# Substitutions in an antibody Fv against an MmcQ/YjbR family protein

The target is an MmcQ/YjbR family DNA-binding protein from Intrasporangiaceae.

Target sequence: MELGTIRYHALAKEGAWVDAPWEDQEVAKVADKVFCFLSDTWIGVKCAPSREEADEWLHRFPDDATPMPYLRQHGWNSLRLHGGIPDDQLEEAVDESYRLVVDGLPVARRPHGWSAVTGEATGQEAQ

Starting Fv, numbered sequentially along each chain: VH: EVQLVESGGGLVQPGGSLRLSCAASGYRIDLFPTNWVRQAPGKGLEWMGWIITSVDLTIYADSVKGRFTFSLDTSKSTAYLQMNSLRAEDTAVYYCARISSNALMEYWGQGTLVTVSS VL: DIQMTQSPSSLSASVGDRVTITCKASQNVDNELAWYQQKPGKAPKALIYSASNLQSGVPYRFSGSGSGTDFTLTISSLQPEDFATYYCQQFYLEPLTFGQGTKVEIK

Here is the predicted structure of the unmutated complex.
């Protein structure tokens, strides 16, 4: 999967925006929190709430998933873009990271119409 | 260029409090884990914990949990270590350190000395 | 907690000697181990990451090896500037832990 494609997928999330702290490192954020680290060859995402669940990615994709330094213990992995991870699973990893990060936000900071059940936001309020 | 400068060390009585600062430049301080590491005189390195606010993680070593608090002021590019209920065994040089992408503590400040003595 | 035990605690060596320092973890840390050098009055300097990879700017006489629980730092030909204290450090599991250090002295 190309960086531009997964970047677009991340930015399609309600309330998502890109912060570019350095010329070769972007991050996708919701509110003030990172849900996806973006690089030319990999993404960094919260795969699960715990290390044990997130480590399933390392076993399934030993050549393409690696622990993020320090953050692995808290469910974060690096996933290689041009490797053996299917595109739909890369997109699902971004979706799950977004959901986990939003669930950790104060309710007032969450995207409009957020459902913890669906892991999605509508971006609209009932009028 | 990444640089870290600690300040705020000094002499303090047991039971006292002190706040250390770690002024960072050349990077966004909220996007990388910042470690605190101390070294008692003539002793080895002791990891105290780390903080990264952009992903809401703050981790303390058991030796300091409950007495020390890490924080960031992103607008000042500064990490803080608030130390309370200080004890003689907290006497040490205190370092802040940022990791590289390889988890190596590559960037260190010069250290600041805290002496806890009556 | 993962305890890191270095051997020896100190050694004396001459310029040109081959120096070997070992680090043993109390449980598996995969390759998530680093080596640091510290001179008196200075902050630690990073040498090796992921057990065996040389940090940029570190002389090739330094090398690291091992995985799991047993790790080694080797200086192939000791130089005058290499007299320092060396620390291993695991970053596999919190709390992150350092070895007690190995002091390399001139003799």

All structures and binding effects described here are computed predictions, not experimental measurements.

1. How would heavy-chain G26V and D56V change the interaction with the target? Result: They are predicted to weaken it greatly, so the starting design remains the parent. Heavy-chain Asp56, in CDR-H2, forms a salt bridge with Lys33 on a target strand. Valine still touches that lysine but cannot pair with its charge. Heavy-chain Asn35 also loses its hydrogen bond to target Tyr70. The missing charge is a plausible cause, although G26V, which makes no steady target contact, could affect loop shape.

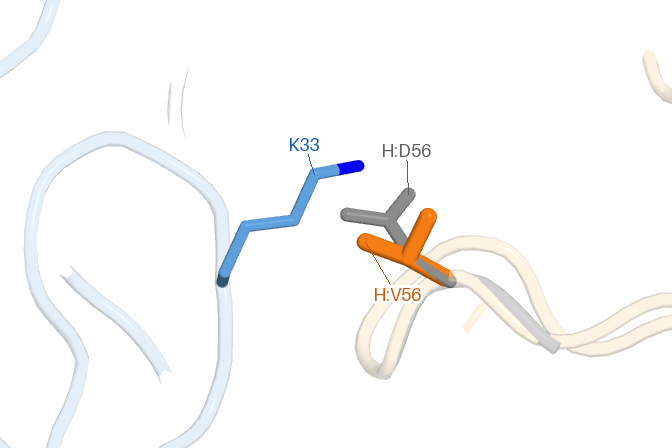
Heavy-chain D56V beside target Lys33, with the old side chain in gray, the new one in orange and the target in blue. These views use one predicted model apiece and draw its polar contacts as dashes; the discussion ignores those that don't recur across predictions.

2. If heavy-chain Y27W and V55I were the only differences from the parent, would binding remain the same? Result: Yes, predicted binding is about the same, and neither substitution is kept. Neither aromatic residue at heavy-chain position 27 engages the target steadily. At heavy-chain position 55, isoleucine keeps valine's contact with target Trp76 and trades Phe37 for Leu71, apparently an even exchange of hydrophobic partners.

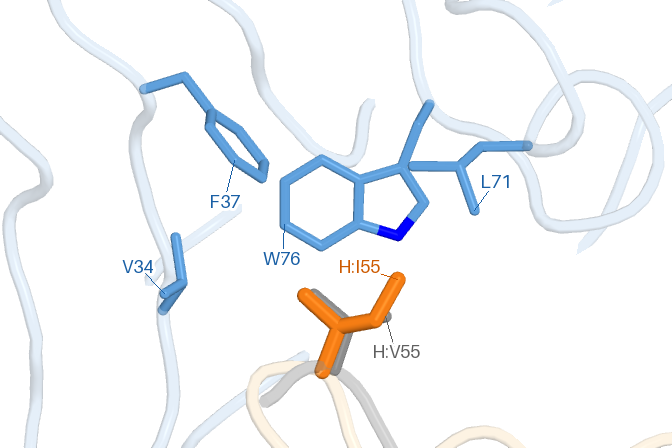
Heavy-chain V55I among target Val34, Phe37, Leu71 and Trp76.

3. Is the mutant with heavy-chain P33V and light-chain D30E predicted to be the better binder? Result: Yes, it is predicted to be better and becomes the parent. Heavy-chain Val33 rests against target Tyr70, as proline did. In CDR-L1, Asp30 had no steady contact in the parent, whereas Glu30 forms a salt bridge with Arg72 on a target helix. The extra methylene probably helps the carboxylate reach an arginine already paired with light-chain Glu32, though either substitution could supply the gain.

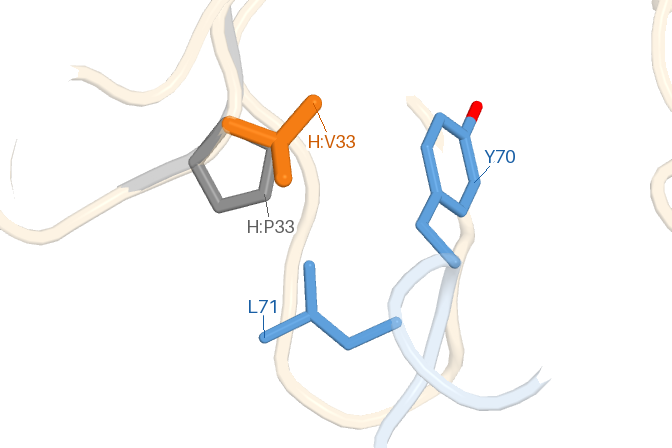
Heavy-chain P33V beside target Tyr70 and Leu71.

4. True or false: the mutant with heavy-chain D56L and S101I is expected to bind less tightly than the parent. Result: True, predicted binding is weaker, and the parent stays. Heavy-chain Leu56 lies against target Lys33 but gives up the salt bridge, echoing mutant 1. In CDR-H3, Ser101 only grazed target Pro69, and isoleucine merely brushes Pro69 and Trp42. The added hydrocarbon seems to offer too little to replace a charge pair.

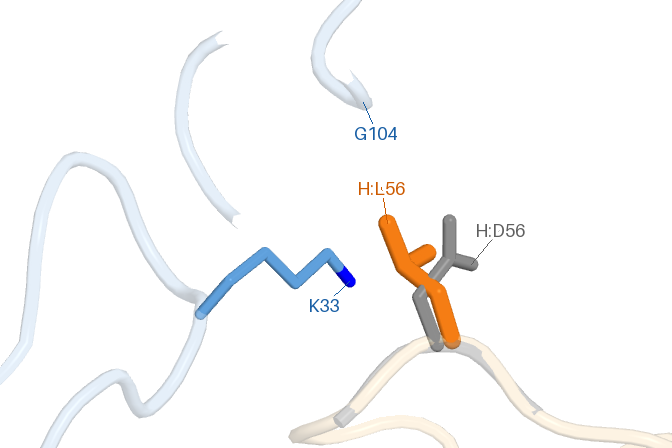
Heavy-chain D56L with target Lys33 and Gly104.

5. How would heavy-chain D30K, L31I and S101T change the interaction? Result: They would weaken it sharply in the model, and none is carried forward. Heavy-chain Lys30, replacing an aspartate that skimmed target Lys29, touches target Pro21 and pairs with Asp19. However, heavy-chain Arg28 loses its own bridge to Asp19, so the lysine may simply displace it. Heavy-chain Ile31 lacks leucine's contact with target Pro21, Thr101 finds no steady partner, and Asn35 loses its hydrogen bond to target Tyr70.

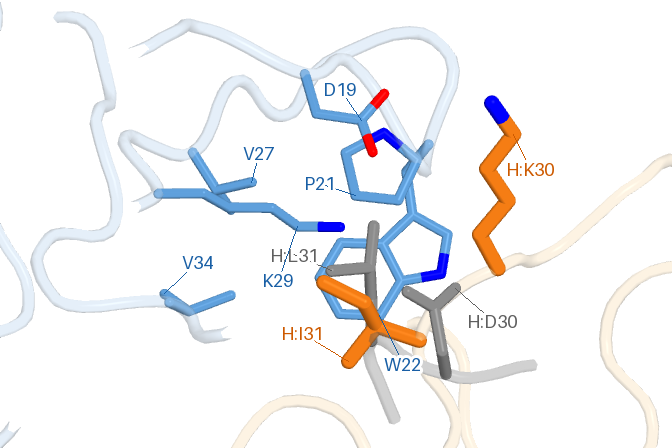
Heavy-chain L31I and D30K near target Asp19, Pro21 and Lys29.

6. If heavy-chain I52F, D56T and L57F were the only differences, would binding remain the same? Result: No, it is predicted to fall steeply, so the parent is retained. Heavy-chain Phe52 meets target Phe37 and Leu71, where isoleucine hardly reached Leu71, and heavy-chain Phe57 preserves the contact with target His74. Heavy-chain Thr56, however, loses the salt bridge and most of the contact with target Lys33. This again suggests that Asp56 matters, although the added rings could also be costly.

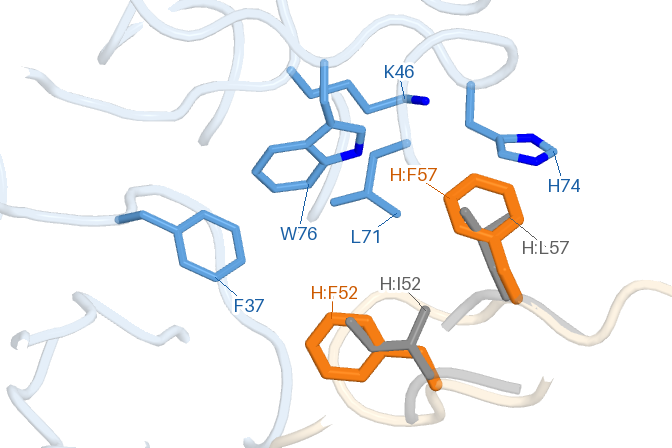
Heavy-chain L57F and I52F with target Phe37, Leu71, His74 and Trp76.

7. Is the mutant with heavy-chain F32L, V55I and L57W predicted to be the better binder? Result: No, it is predicted to be far worse and is set aside. Heavy-chain Leu32 still touches target Trp22, and heavy-chain Ile55 exchanges target Phe37 for Val34. Heavy-chain Trp57 stays on target His74, but heavy-chain Trp50 loses that histidine. Since V55I was tolerated in mutant 2, crowding by the new tryptophan or loss of the Phe32 ring seems likelier. The contacts do not fully explain so large a drop.

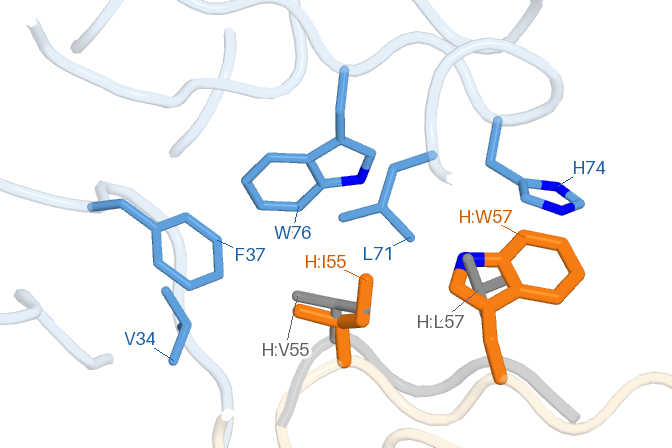
Heavy-chain V55I and L57W with target Val34, Phe37, Leu71, His74 and Trp76.

8. True or false: the mutant with heavy-chain R28H and V33N and light-chain E94D is expected to bind less tightly. Result: True, it fares far worse in the prediction, and the parent stands. No reliable binding arrangement emerges, so its contacts are unknown. In the parent, heavy-chain Arg28 pairs with target Asp19, heavy-chain Val33 touches target Tyr70, and light-chain Glu94 hydrogen-bonds to target His74. Reduced charge, added polarity and shorter reach, respectively, could disturb these sites.

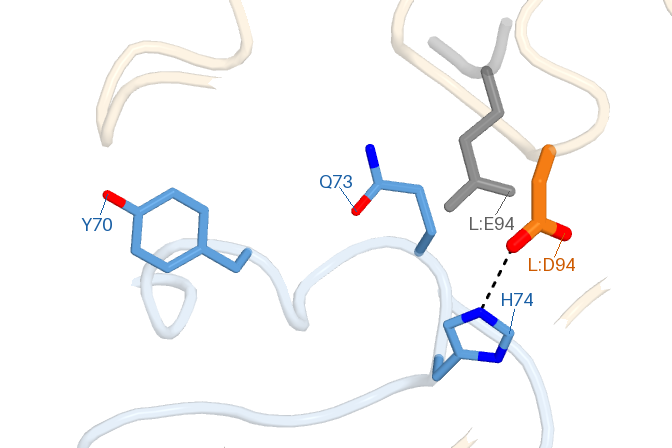
Light-chain E94D with target Tyr70, Gln73 and His74.

9. How would heavy-chain L31I and A103G with light-chain F91Y change the interaction? Result: They are predicted to strengthen it, and this mutant becomes the parent. Heavy-chain residue 31 shifts from target Pro21 to Gln25 and Val27. Heavy-chain Gly103 gives up alanine's packing against target Pro69 and Tyr70 but makes a backbone hydrogen bond to Tyr70. Light-chain Tyr91 covers both of those loop residues, where phenylalanine met only Tyr70. Removing the methyl group may let that ring settle closer. L31I also appeared in mutant 5, so its value alone is unclear.

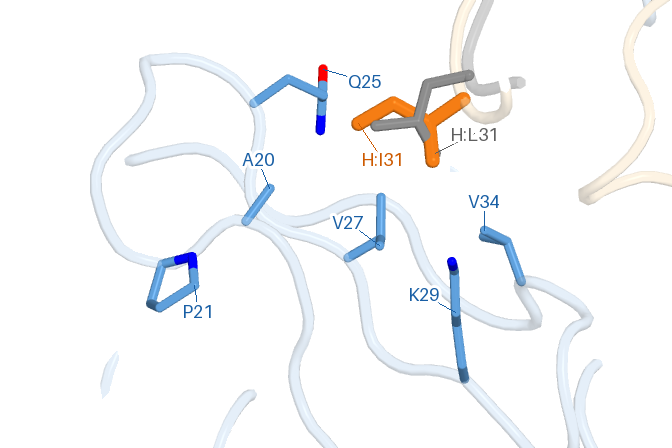
Heavy-chain L31I near target Pro21, Gln25 and Val27.

10. If heavy-chain F32Y, I99V and S101Y were the only differences, would binding remain the same? Result: No, predicted binding increases, and all three pass into the new parent. Where serine scarcely reached the target, heavy-chain Tyr101 lies against target Gln25, Phe37, Trp42 and Met68, a largely nonpolar patch suited to a broad ring. Heavy-chain Tyr32 trades packing against target Gln25 for a hydrogen bond to Asp24. Heavy-chain Val99 still touches target Tyr70, though heavy-chain Gly103 loses its bond there. Filling the patch is an attractive explanation, but it is not tested alone.

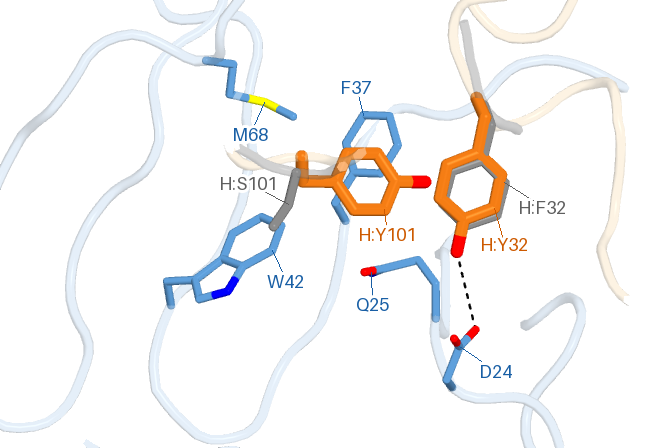
Heavy-chain S101Y and F32Y with target Asp24, Gln25, Phe37, Trp42 and Met68.

11. Is the mutant with heavy-chain R28S and V33I and light-chain L96V predicted to be the better binder? Result: No, it is predicted to be comparable, and the parent is unchanged. Heavy-chain Ser28 loses the salt bridge to target Asp19, but it also removes a positive charge near target Lys29 and gains a backbone hydrogen bond with Asp24. These effects may cancel. Heavy-chain Ile33 and light-chain Val96 both maintain contact with target Tyr70, and the isoleucine also reaches Leu71.

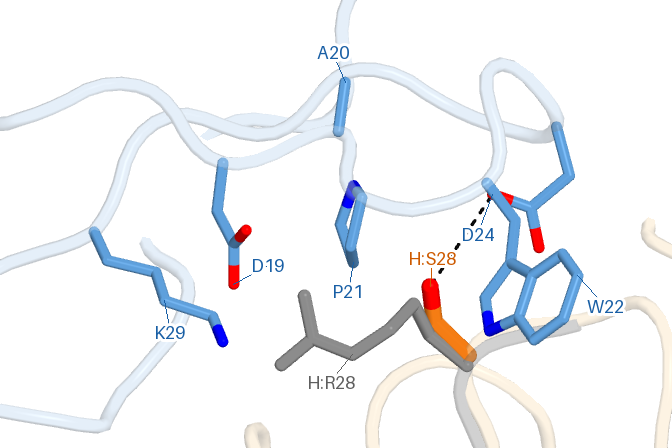
Heavy-chain R28S near target Asp19, Asp24 and Lys29.

12. True or false: the mutant with heavy-chain Y32F and light-chain Y91K is expected to bind less tightly. Result: True, modelled binding weakens, so both tyrosines stay. Without its hydroxyl, heavy-chain residue 32 loses the hydrogen bond to target Asp24 and returns to Gln25. Light-chain Lys91 still touches target Tyr70 but loses Pro69, and it puts a charge where a ring had packed. Either change could account for the decline.

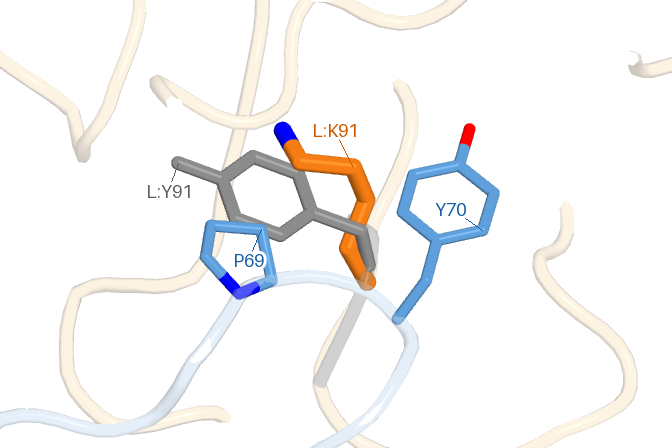
Light-chain Y91K beside target Pro69 and Tyr70.

13. How would heavy-chain I59L with light-chain Y92F and L96M change the interaction? Result: They are predicted to leave it much the same and are not adopted. Heavy-chain residue 59 only skirts target His74 in either form. Light-chain Phe92 keeps the backbone hydrogen bond with target Gln73, but leaves Arg51 to lie against Arg72. Light-chain Met96 takes over leucine's contact with target Tyr70. These conservative changes seem to preserve enough of the original chemistry.

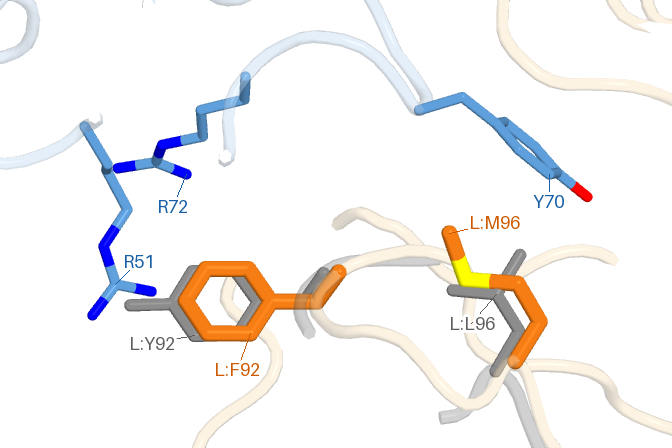
Light-chain Y92F and L96M with target Arg51, Tyr70 and Arg72.

14. If heavy-chain N35Y and V99M and light-chain E30Q were the only differences, would binding remain the same? Result: No, computed binding drops greatly, and the parent is kept. Heavy-chain Tyr35 loses both the hydrogen bond and the packing that asparagine made with target Tyr70. Heavy-chain Met99 still touches that ring, but heavy-chain Val33 loses it, and heavy-chain Ile31 leaves target Gln25 and Val27. The extra bulk may push CDR-H1 out of place. Light-chain Gln30 also reduces the salt bridge with target Arg72 to a hydrogen bond.

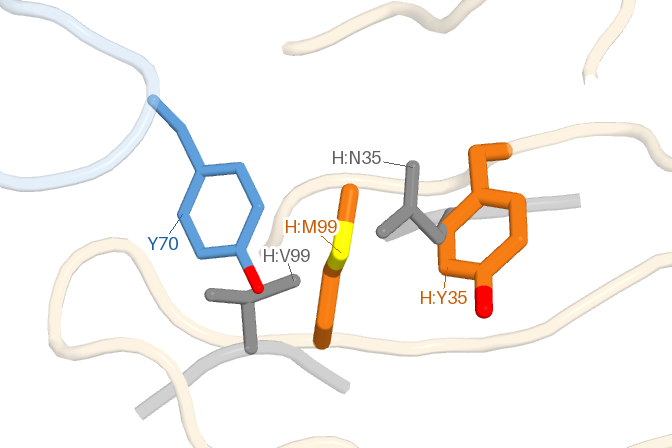
Heavy-chain V99M and N35Y around target Tyr70.

The best design is mutant 10, predicted to bind far better than the starting Fv. It carries heavy-chain L31I, F32Y, P33V, I99V, S101Y and A103G, with light-chain D30E and F91Y.

Final sequence: VH: EVQLVESGGGLVQPGGSLRLSCAASGYRIDIYVTNWVRQAPGKGLEWMGWIITSVDLTIYADSVKGRFTFSLDTSKSTAYLQMNSLRAEDTAVYYCARVSYNGLMEYWGQGTLVTVSS VL: DIQMTQSPSSLSASVGDRVTITCKASQNVENELAWYQQKPGKAPKALIYSASNLQSGVPYRFSGSGSGTDFTLTISSLQPEDFATYYCQQYYLEPLTFGQGTKVEIK

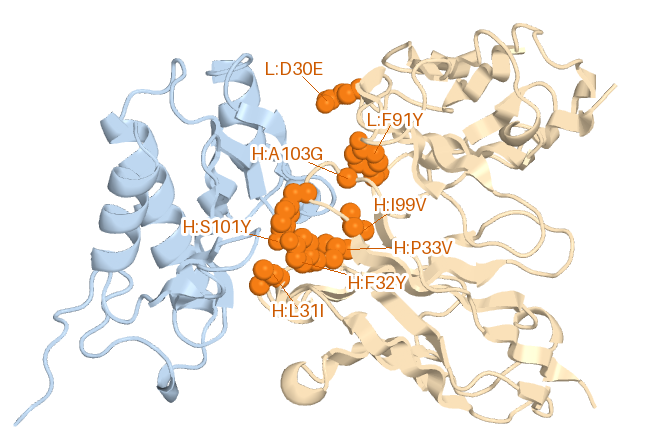
The whole final complex, with the target in pale blue, the binder in pale orange and side chains that differ from the start as orange spheres.

The predictions favor a binder that surrounds target Tyr70 with aliphatic side chains at heavy-chain 33 and 99 and light-chain 96, a small hydrogen-bonding asparagine at heavy-chain 35, and tyrosine at light-chain 91. They also favor heavy-chain tyrosines at 101, against the target's Phe37, Trp42 and Met68 patch, and at 32, within reach of target Asp24. In CDR-H2, Trp50, Val55 and Leu57 supply hydrophobic packing, while Thr53 and Ser54 make backbone hydrogen bonds to a target strand. Acidic residues are preferred at heavy-chain 56, facing target Lys33, and at light-chain 30, which joins light-chain Glu32 on target Arg72.

The same predictions argue against removing the charge of heavy-chain Asp56, placing large rings at heavy-chain 35 or 57, or putting lysine at light-chain 91. Because every mutant combines substitutions, each of these single-position preferences is an inference.